Engineer: The target is a DUF2218 domain-containing protein from Rhizobiaceae: MYKHIAEAFVAVAHAQRVTENICARVQDFCQSTVSVDPDRLLDFGDGRVIIRPVDEGLLVHVSAEHLVIFYGIRALLEGSLIKYLPRAEGAIEWLPADRAPFRAINRHVADDGAGKAKCP
The starting nanobody, numbered sequentially, is: EVQLVESGGGQVETGGSLRLSCQASGSTSSILVMAWFRQRPGKEREFVATIVVRYGYATYGSSVKGRFTISRDNAKSTVYLQMNSLKPEDTAVYYCYAIGLSGFSWGQGTQVTVSS

The predicted pose of the binder on its target:
Amino acid sequence: MYKHIAEAFVAVAHAQRVTENICARVQDFCQSTVSVDPDRLLDFGDGRVIIRPVDEGLLVHVSAEHLVIFYGIRALLEGSLIKYLPRAEGAIEWLPADRAPFRAINRHVADDGAGKAKCP
Amino acid sequence: EVQLVESGGGQVETGGSLRLSCQASGSTSSILVMAWFRQRPGKEREFVATIVVRYGYATYGSSVKGRFTISRDNAKSTVYLQMNSLKPEDTAVYYCYAIGLSGFSWGQGTQVTVSS
């Protein structure tokens, strides 16, 4: 049972390629990796990452049984993503989330962008 | 297995500094993440800092951010916690923790006491 769950949206260009680069960098930390299009699933044993590339960047879901794994995975992702961020001041903003991936972050992103991003 | 030995604890006045060390031995090449936790009197263990050993990426608990720095020396299989601007509420037993592909380990802890 995952006690610690957080999600983030990371604005990056070329999200698909960034996802592949992140996966290659972190695969040695993983017990397994699986692609379930469009998602990349990274299994760390007592923790899991799901990365969903979208047009505007990456949706990232982190879940873990233990705090040290939870923060370790977040540090690994933040450090691996820093060179793709437009400015170094941009820490990744993690939001509390549910076990259902991207339900909470999609609601948050939709609220922030409602009425602006719509174009018929 | 991985064995962890902490050192560097002691007594210091408010505003002072201490540096904790945690040396790992055994199957150290399998370690992915090392961390510091602390247990304050009457409280549960709480997260202090973590470091991704291979890359040195670090994250901090909100109560220590800006005052504590975690670092590593991979050649010595050692992680450090530099504690600056210490406060009485930093008084605790500090525990080193390591986790990797072969499992996890805790150290036995080192006492830090910050006096008024």

Analyst: Every structure and outcome here is computed, and none is measured.

Engineer: What does T50->V do in the binder's CDR2? The starting design has no reliable pose, so T50's contacts are unknown.

Analyst: It brings a large predicted gain and becomes the running best. V50 rests against target Y71 and G72. Replacing a hydroxyl with a methyl probably suits this nonpolar helix face.

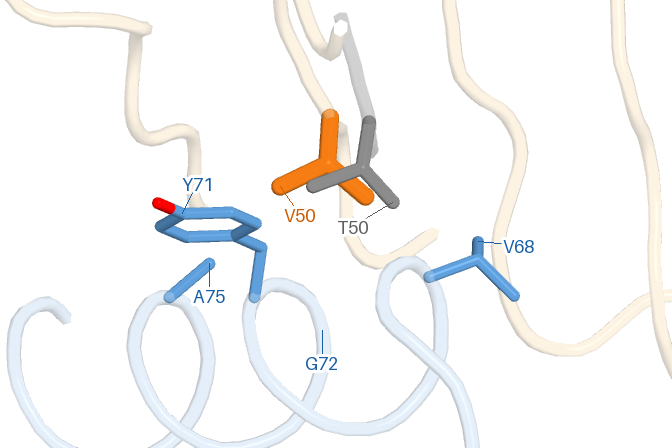
T50->V near target Y71 and G72, with the old side chain gray, the new one orange and target residues blue. Dashes in these pictures mark polar contacts in a single prediction; the text counts only contacts that most of the models share.

Engineer: What about T28->I + V50->T + R54->K + Y55->F? T28 has no steady contact, and V50 touches target Y71 and G72. R54 forms a salt bridge with target D28 and touches F29, while Y55 lies against target R25, F29 and L76, hydrogen-bonding to R25's backbone.

Analyst: The variant is inferior by the score. K54 keeps the salt bridge and I28 stays uninvolved, but T50 loses target G72 and F55 lacks the hydrogen bond. Either could contribute.

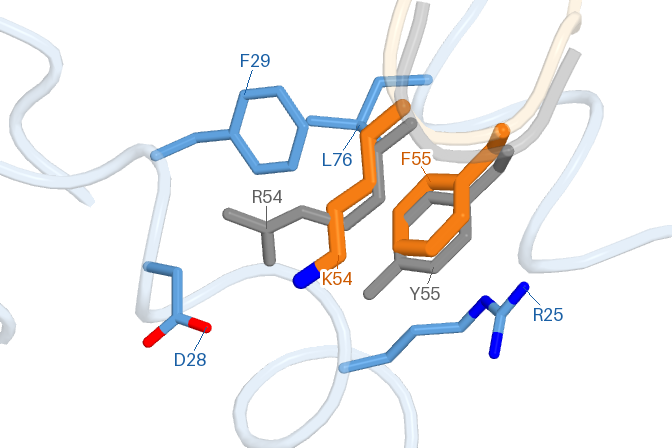
Y55->F and R54->K beside target R25, D28 and F29.

Engineer: And V33->D + V52->S + R54->I + I99->L? Besides R54's salt bridge, V33 grazes target V68 and G72, V52 meets F29, A75 and L76, and I99 meets I69.

Analyst: That is a large predicted loss, with no dependable pose. Polar groups facing a greasy surface may be costly, though no single substitution can be blamed.

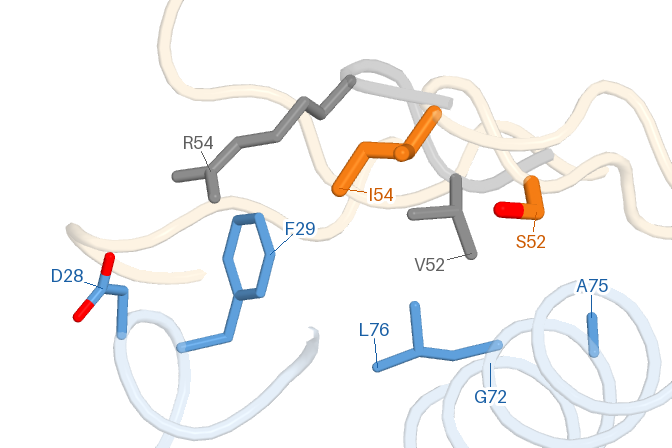
V52->S and R54->I near target D28, F29 and L76.

Engineer: Suppose the substitution is V33->W, in CDR1, where valine only brushes target V68 and G72.

Analyst: Far superior by the score, this becomes the running best. W33 reaches target F29, F44, I69, G72 and I73 and hydrogen-bonds to G72's backbone. The indole likely fills hydrophobic space that valine leaves empty.

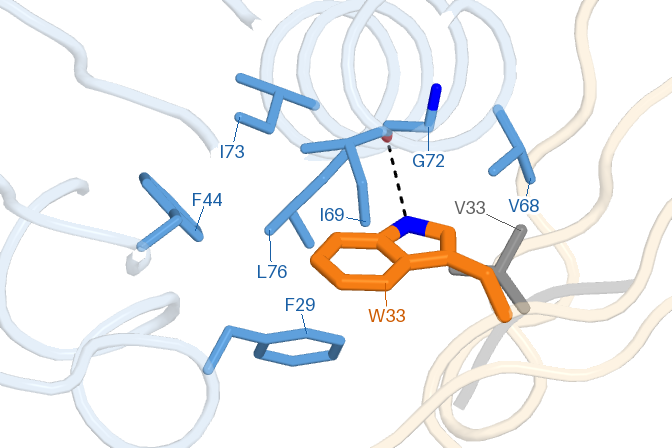
V33->W among target F29, F44, I69, G72 and I73.

Engineer: With W33 in place, how does V50->T fare? The valine still contacts target Y71 and G72.

Analyst: It produces a large predicted loss. T50 keeps Y71 but loses G72, and binder I99 loses its recently acquired contact with target V68. The side chains are similar in shape, so burying a hydroxyl is the likely cost.

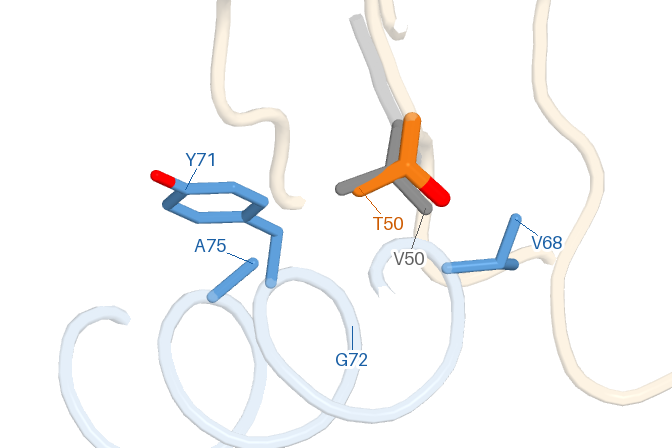
V50->T beside target Y71 and G72.

Engineer: What about Y55->E in CDR2? The tyrosine covers target R25, F29 and L76 and bonds to R25's backbone.

Analyst: The variant is far inferior by the score. E55 touches only F29, although binder R54 picks up a bond to R25's backbone. Glutamate apparently cannot replace the ring's broad packing, even with an arginine nearby.

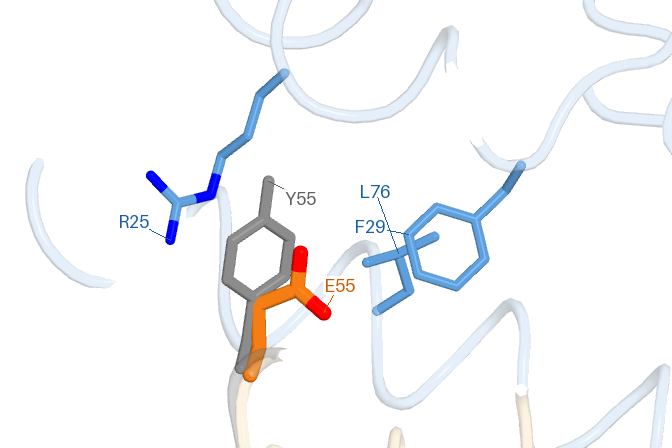
Y55->E near target R25, F29 and L76.

Engineer: How about A35->F + V50->I + Y57->L + I99->V? A35 skims target V68, V50 meets Y71 and G72, and I99 meets V68 and I69. Y57 hydrogen-bonds to target R25 and lies along A75, L76, G79 and S80.

Analyst: A large predicted loss follows, and the pose becomes uncertain. Extra bulk at binder positions 35 and 50 may crowd the helix, but the substitutions cannot be separated.

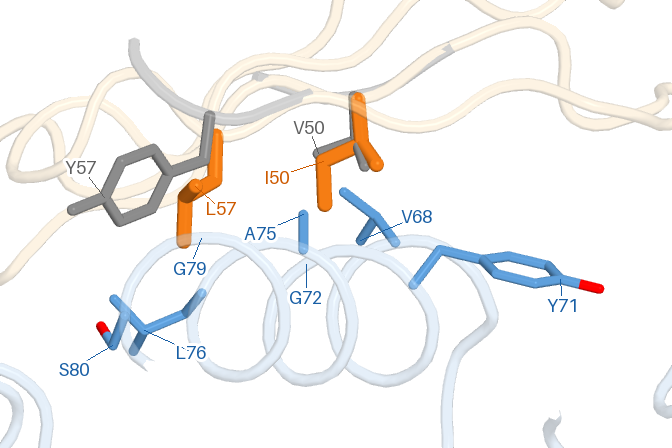
Y57->L and V50->I laid onto the earlier design's pose, near target Y71, A75 and G79.

Engineer: What does I99->K do in CDR3, where isoleucine contacts target V68 and I69?

Analyst: The score is essentially unchanged, so the running best stands. K99 keeps I69 and forms a salt bridge with target D46. Binder L101 gains target F29 and Q31, while W33 loses I73. The new contacts may simply offset the lost packing.

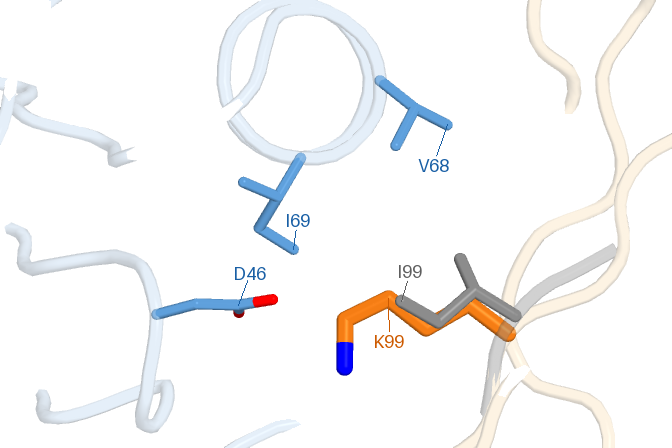
I99->K near target D46, V68 and I69.

Engineer: Consider V50->W + Y57->F + A58->Y + I99->P. V50 sits on target Y71 and G72, Y57 bonds to R25, A58 grazes A75, and I99 touches V68 and I69.

Analyst: It is far inferior by the score and has no trustworthy pose. The bulky rings might not fit, or proline might distort CDR3.

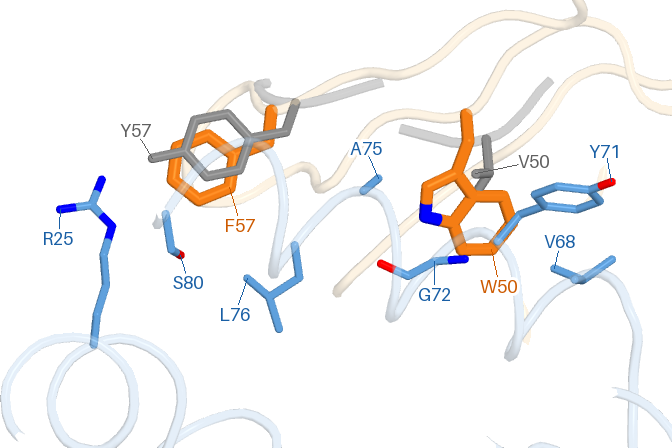
Y57->F and V50->W near target R25, Y71 and A75.

Engineer: And W33->V + V50->P + V52->P + Y57->I? W33 nestles between target F29 and I69, V50 meets Y71 and G72, and V52 and Y57 share A75 and L76.

Analyst: The result is a large predicted loss, without a settled pose. It undoes the favorable tryptophan, and the prolines may also disrupt the CDR2 strand.

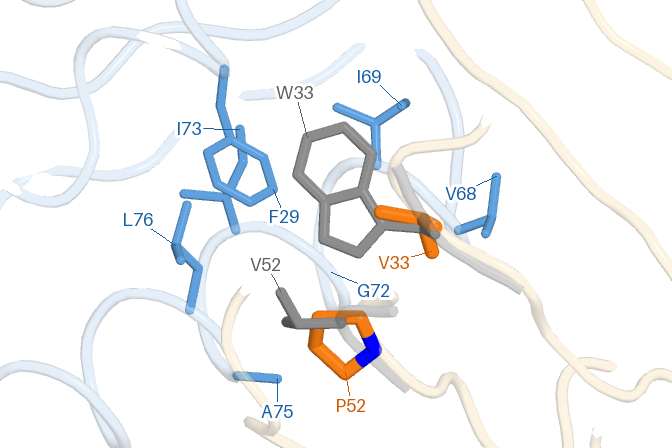
W33->V and V52->P laid onto the earlier design's pose, near target F29, G72 and L76.

Engineer: What of L32->M + V50->I + Y57->R + Y97->N? L32 touches target F29, V50 touches Y71 and G72, Y57 spans A75 to S80 and bonds to R25, and Y97 covers V68.

Analyst: By the score it is far inferior, with no reliable placement. Losing both tyrosine rings plausibly removes useful packing, though the cause remains unresolved.

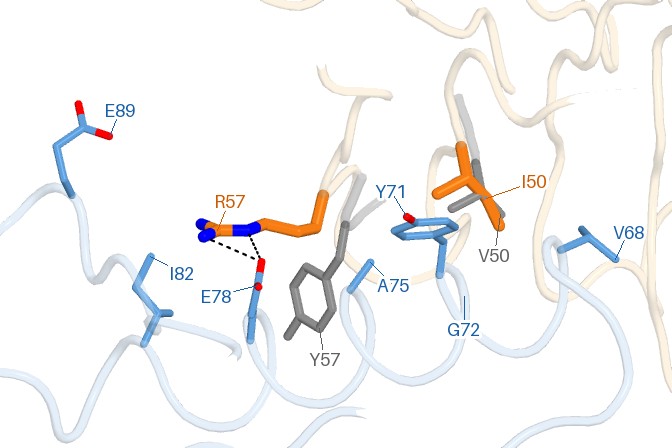
Y57->R and V50->I near target Y71, A75 and E78.

Engineer: What about Y55->T, replacing the ring against target R25, F29 and L76?

Analyst: This substitution alone causes a large predicted loss and leaves the pose undetermined. Threonine is probably too short to span that patch. Together with the glutamate result, this suggests a need for an aromatic ring.

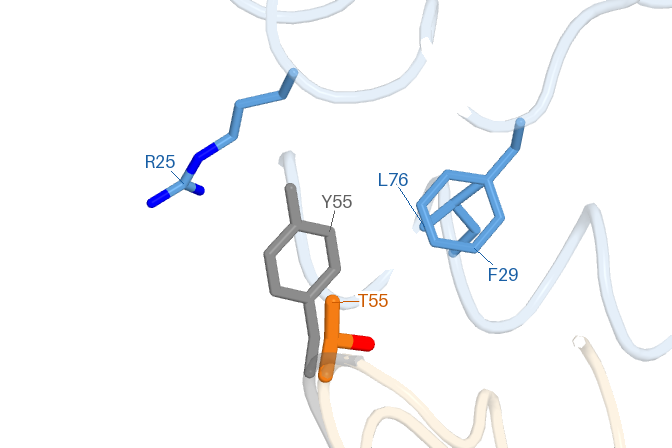
Y55->T beside target R25, F29 and L76.

Engineer: How does L32->D + R54->A + Y55->W + I99->K do? L32 touches target F29, R54 pairs with D28, Y55 covers R25, F29 and L76, and I99 meets V68 and I69.

Analyst: It yields a predicted gain and becomes the running best. W55 keeps the tyrosine's packing partners and adds target G79 and S80. D32 retains F29 and K99 retains I69, while A54 has no steady contact. Binder W33 trades target F29 and F44 for L76 and shifts its backbone bond from G72 to V68, and Y57 now bonds to target E78. The larger ring may help, but its effect is not isolated.

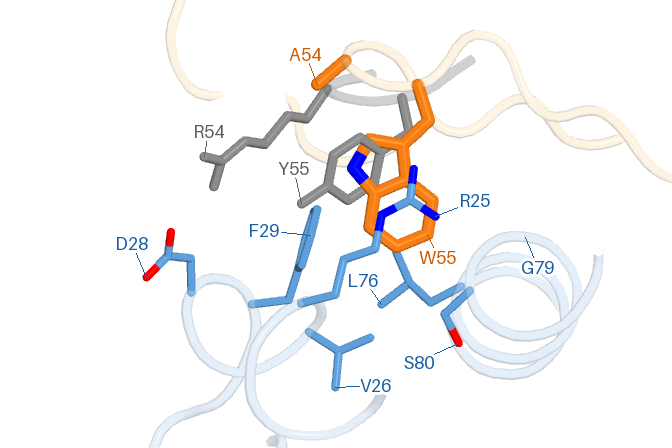
Y55->W and R54->A near target R25, D28, F29, G79 and S80.

Engineer: What happens with Y97->F in CDR3, where tyrosine rests on target V68?

Analyst: There is a predicted loss. F97 still touches V68, and binder W106 joins it, but F104 loses V68 and W33 loses its backbone bond. The hydroxyl may help position its neighbors, though its own contacts do not explain the result.

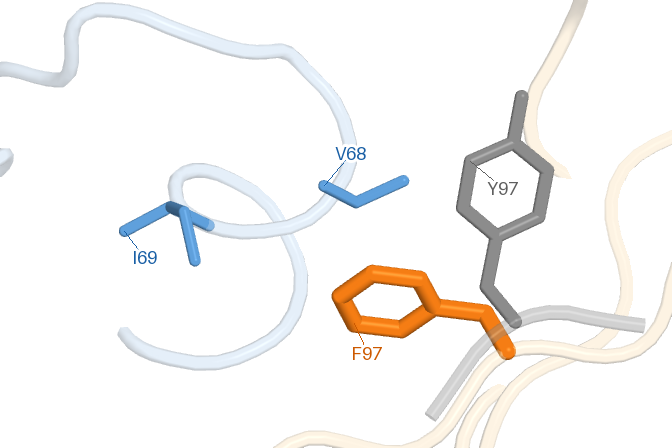
Y97->F beside target V68 and I69.

Engineer: And V50->T + Y57->H + Y97->F + F104->H? V50 now only skims target Y71, G72 and A75. Y57 lies on A75, E78 and G79 and bonds to E78, Y97 meets V68, and F104 covers H66, V68 and I69.

Analyst: This one is inferior by the score. T50 touches target A75 and F97 keeps V68, but H57 loses A75, and H104 makes no lasting contact. The bonds from binder positions 57 and 59 to target E78 disappear, as does W33's to V68, so the cost may be shared.

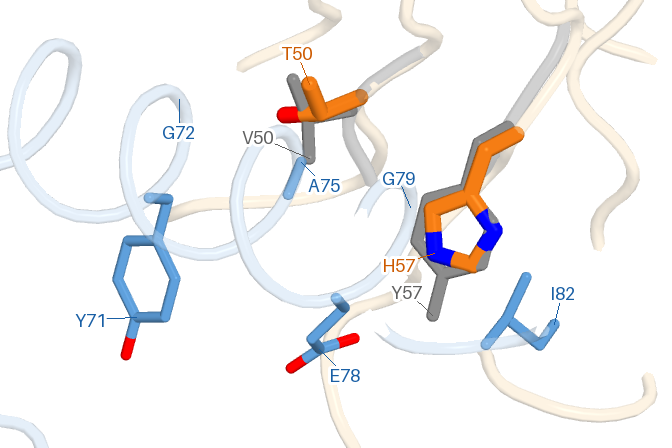
Y57->H and V50->T near target Y71, A75 and E78.

Engineer: What about Y57->Q alone? The tyrosine lies on target A75, E78 and G79 and bonds to E78.

Analyst: It gives a large predicted loss. Q57 touches the same residues without the hydrogen bond. Binder W33 also loses its bond, and F104 leaves target H66 and V68. The rigid phenol may steady the wider interface.

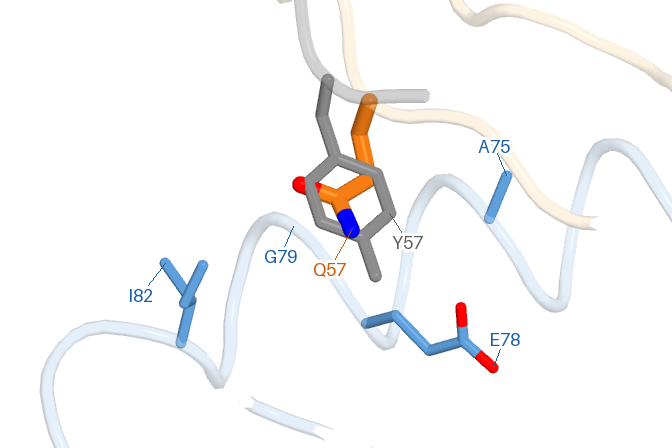
Y57->Q beside target A75, E78 and G79.

Engineer: And Y57->S, putting a smaller hydroxyl-bearing residue at that same patch around target E78?

Analyst: The variant is far inferior by the score. S57 only grazes target A75 and G79. Binder K99 gains a salt bridge with target D46, but W33 loses L76 and its backbone bond. A hydroxyl without the ring's reach appears insufficient.

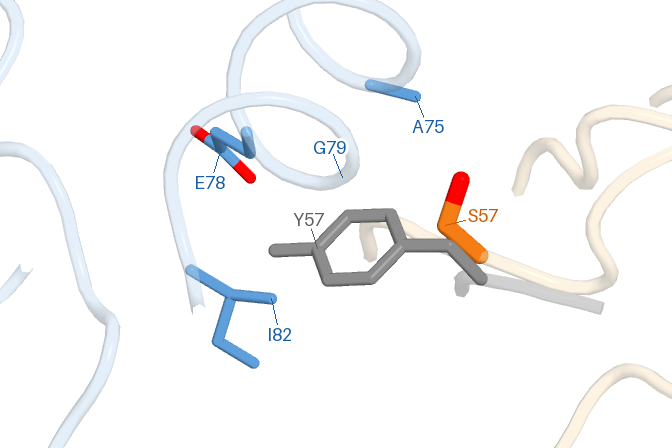
Y57->S near target A75, E78 and G79.

Engineer: What about V50->H + T59->E + Y97->K + F104->G? V50 brushes target Y71, G72 and A75, T59 touches A75 and bonds to E78, and Y97 and F104 cover V68.

Analyst: The predicted loss is large, and no clear pose remains. E59 could repel target E78, and removing the rings may leave V68 poorly covered.

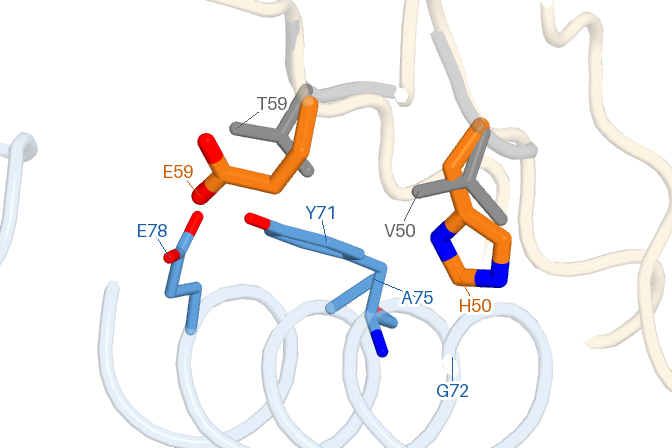
T59->E and V50->H laid onto the earlier design's pose, near target Y71, A75 and E78.

Engineer: And Y57->L + T59->L + Y97->T + F104->P? Y57 and T59 touch target A75 and bond to E78, Y97 meets V68, and F104 meets H66, V68 and I69.

Analyst: It is inferior by the score. L57 keeps only target G79, and L59 touches A75 and E78, but neither side chain can hydrogen-bond. T97 retains V68, while P104 loses I69. The contacts do not explain why this costs less than changing Y57 alone to glutamine or serine.

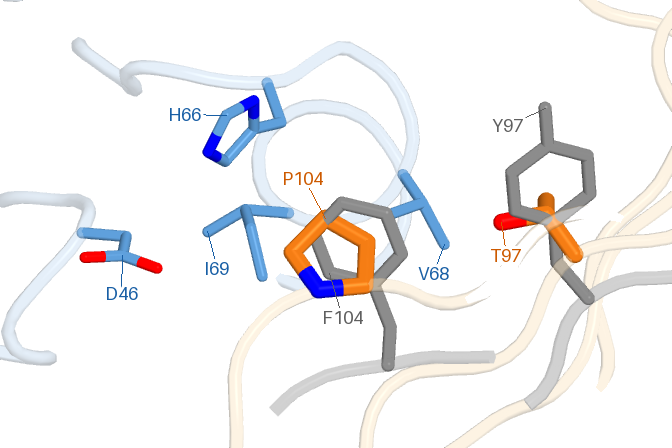
F104->P and Y97->T near target H66, V68 and I69.

Engineer: Which design is best overall?

Analyst: The one carrying L32->D + W at position 33, that is, L32->D + V33->W + T50->V + R54->A + Y55->W + I99->K. It is far superior to the start by the score and has a confidently predicted interface: EVQLVESGGGQVETGGSLRLSCQASGSTSSIDWMAWFRQRPGKEREFVAVIVVAWGYATYGSSVKGRFTISRDNAKSTVYLQMNSLKPEDTAVYYCYAKGLSGFSWGQGTQVTVSS

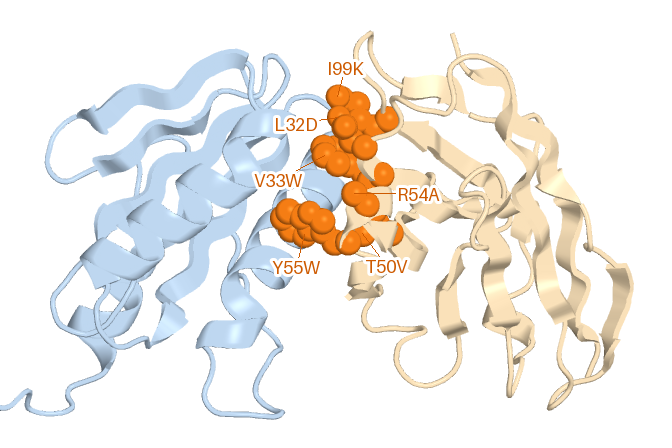
The final complex, with the target pale blue, the binder pale orange and side chains that differ from the start as orange spheres.

Engineer: What does this target want from a binder?

Analyst: The predictions favor broad, mostly aromatic packing along the target helix from L67 to I82 and onto neighboring F29. On the binder, that means tryptophan at 33 against target I69 and G72, nonpolar valine at 50, and a large ring at 55 over target R25, F29 and L76. Tyrosine at 57 supplies both packing and a hydrogen bond to target E78, which binder T59 also bonds to. Binder Y97 and F104 cover target V68, V52 meets A75 and L76, and framework F37 and F47 meet L67, V68 and Y71.

Salt bridges appear optional, since binder position 54 can do without one and the one from 99 brings no net gain. The predictions disfavor threonine at 50, small or acidic residues at 55, and removing the ring at 57 or the hydroxyl at 97.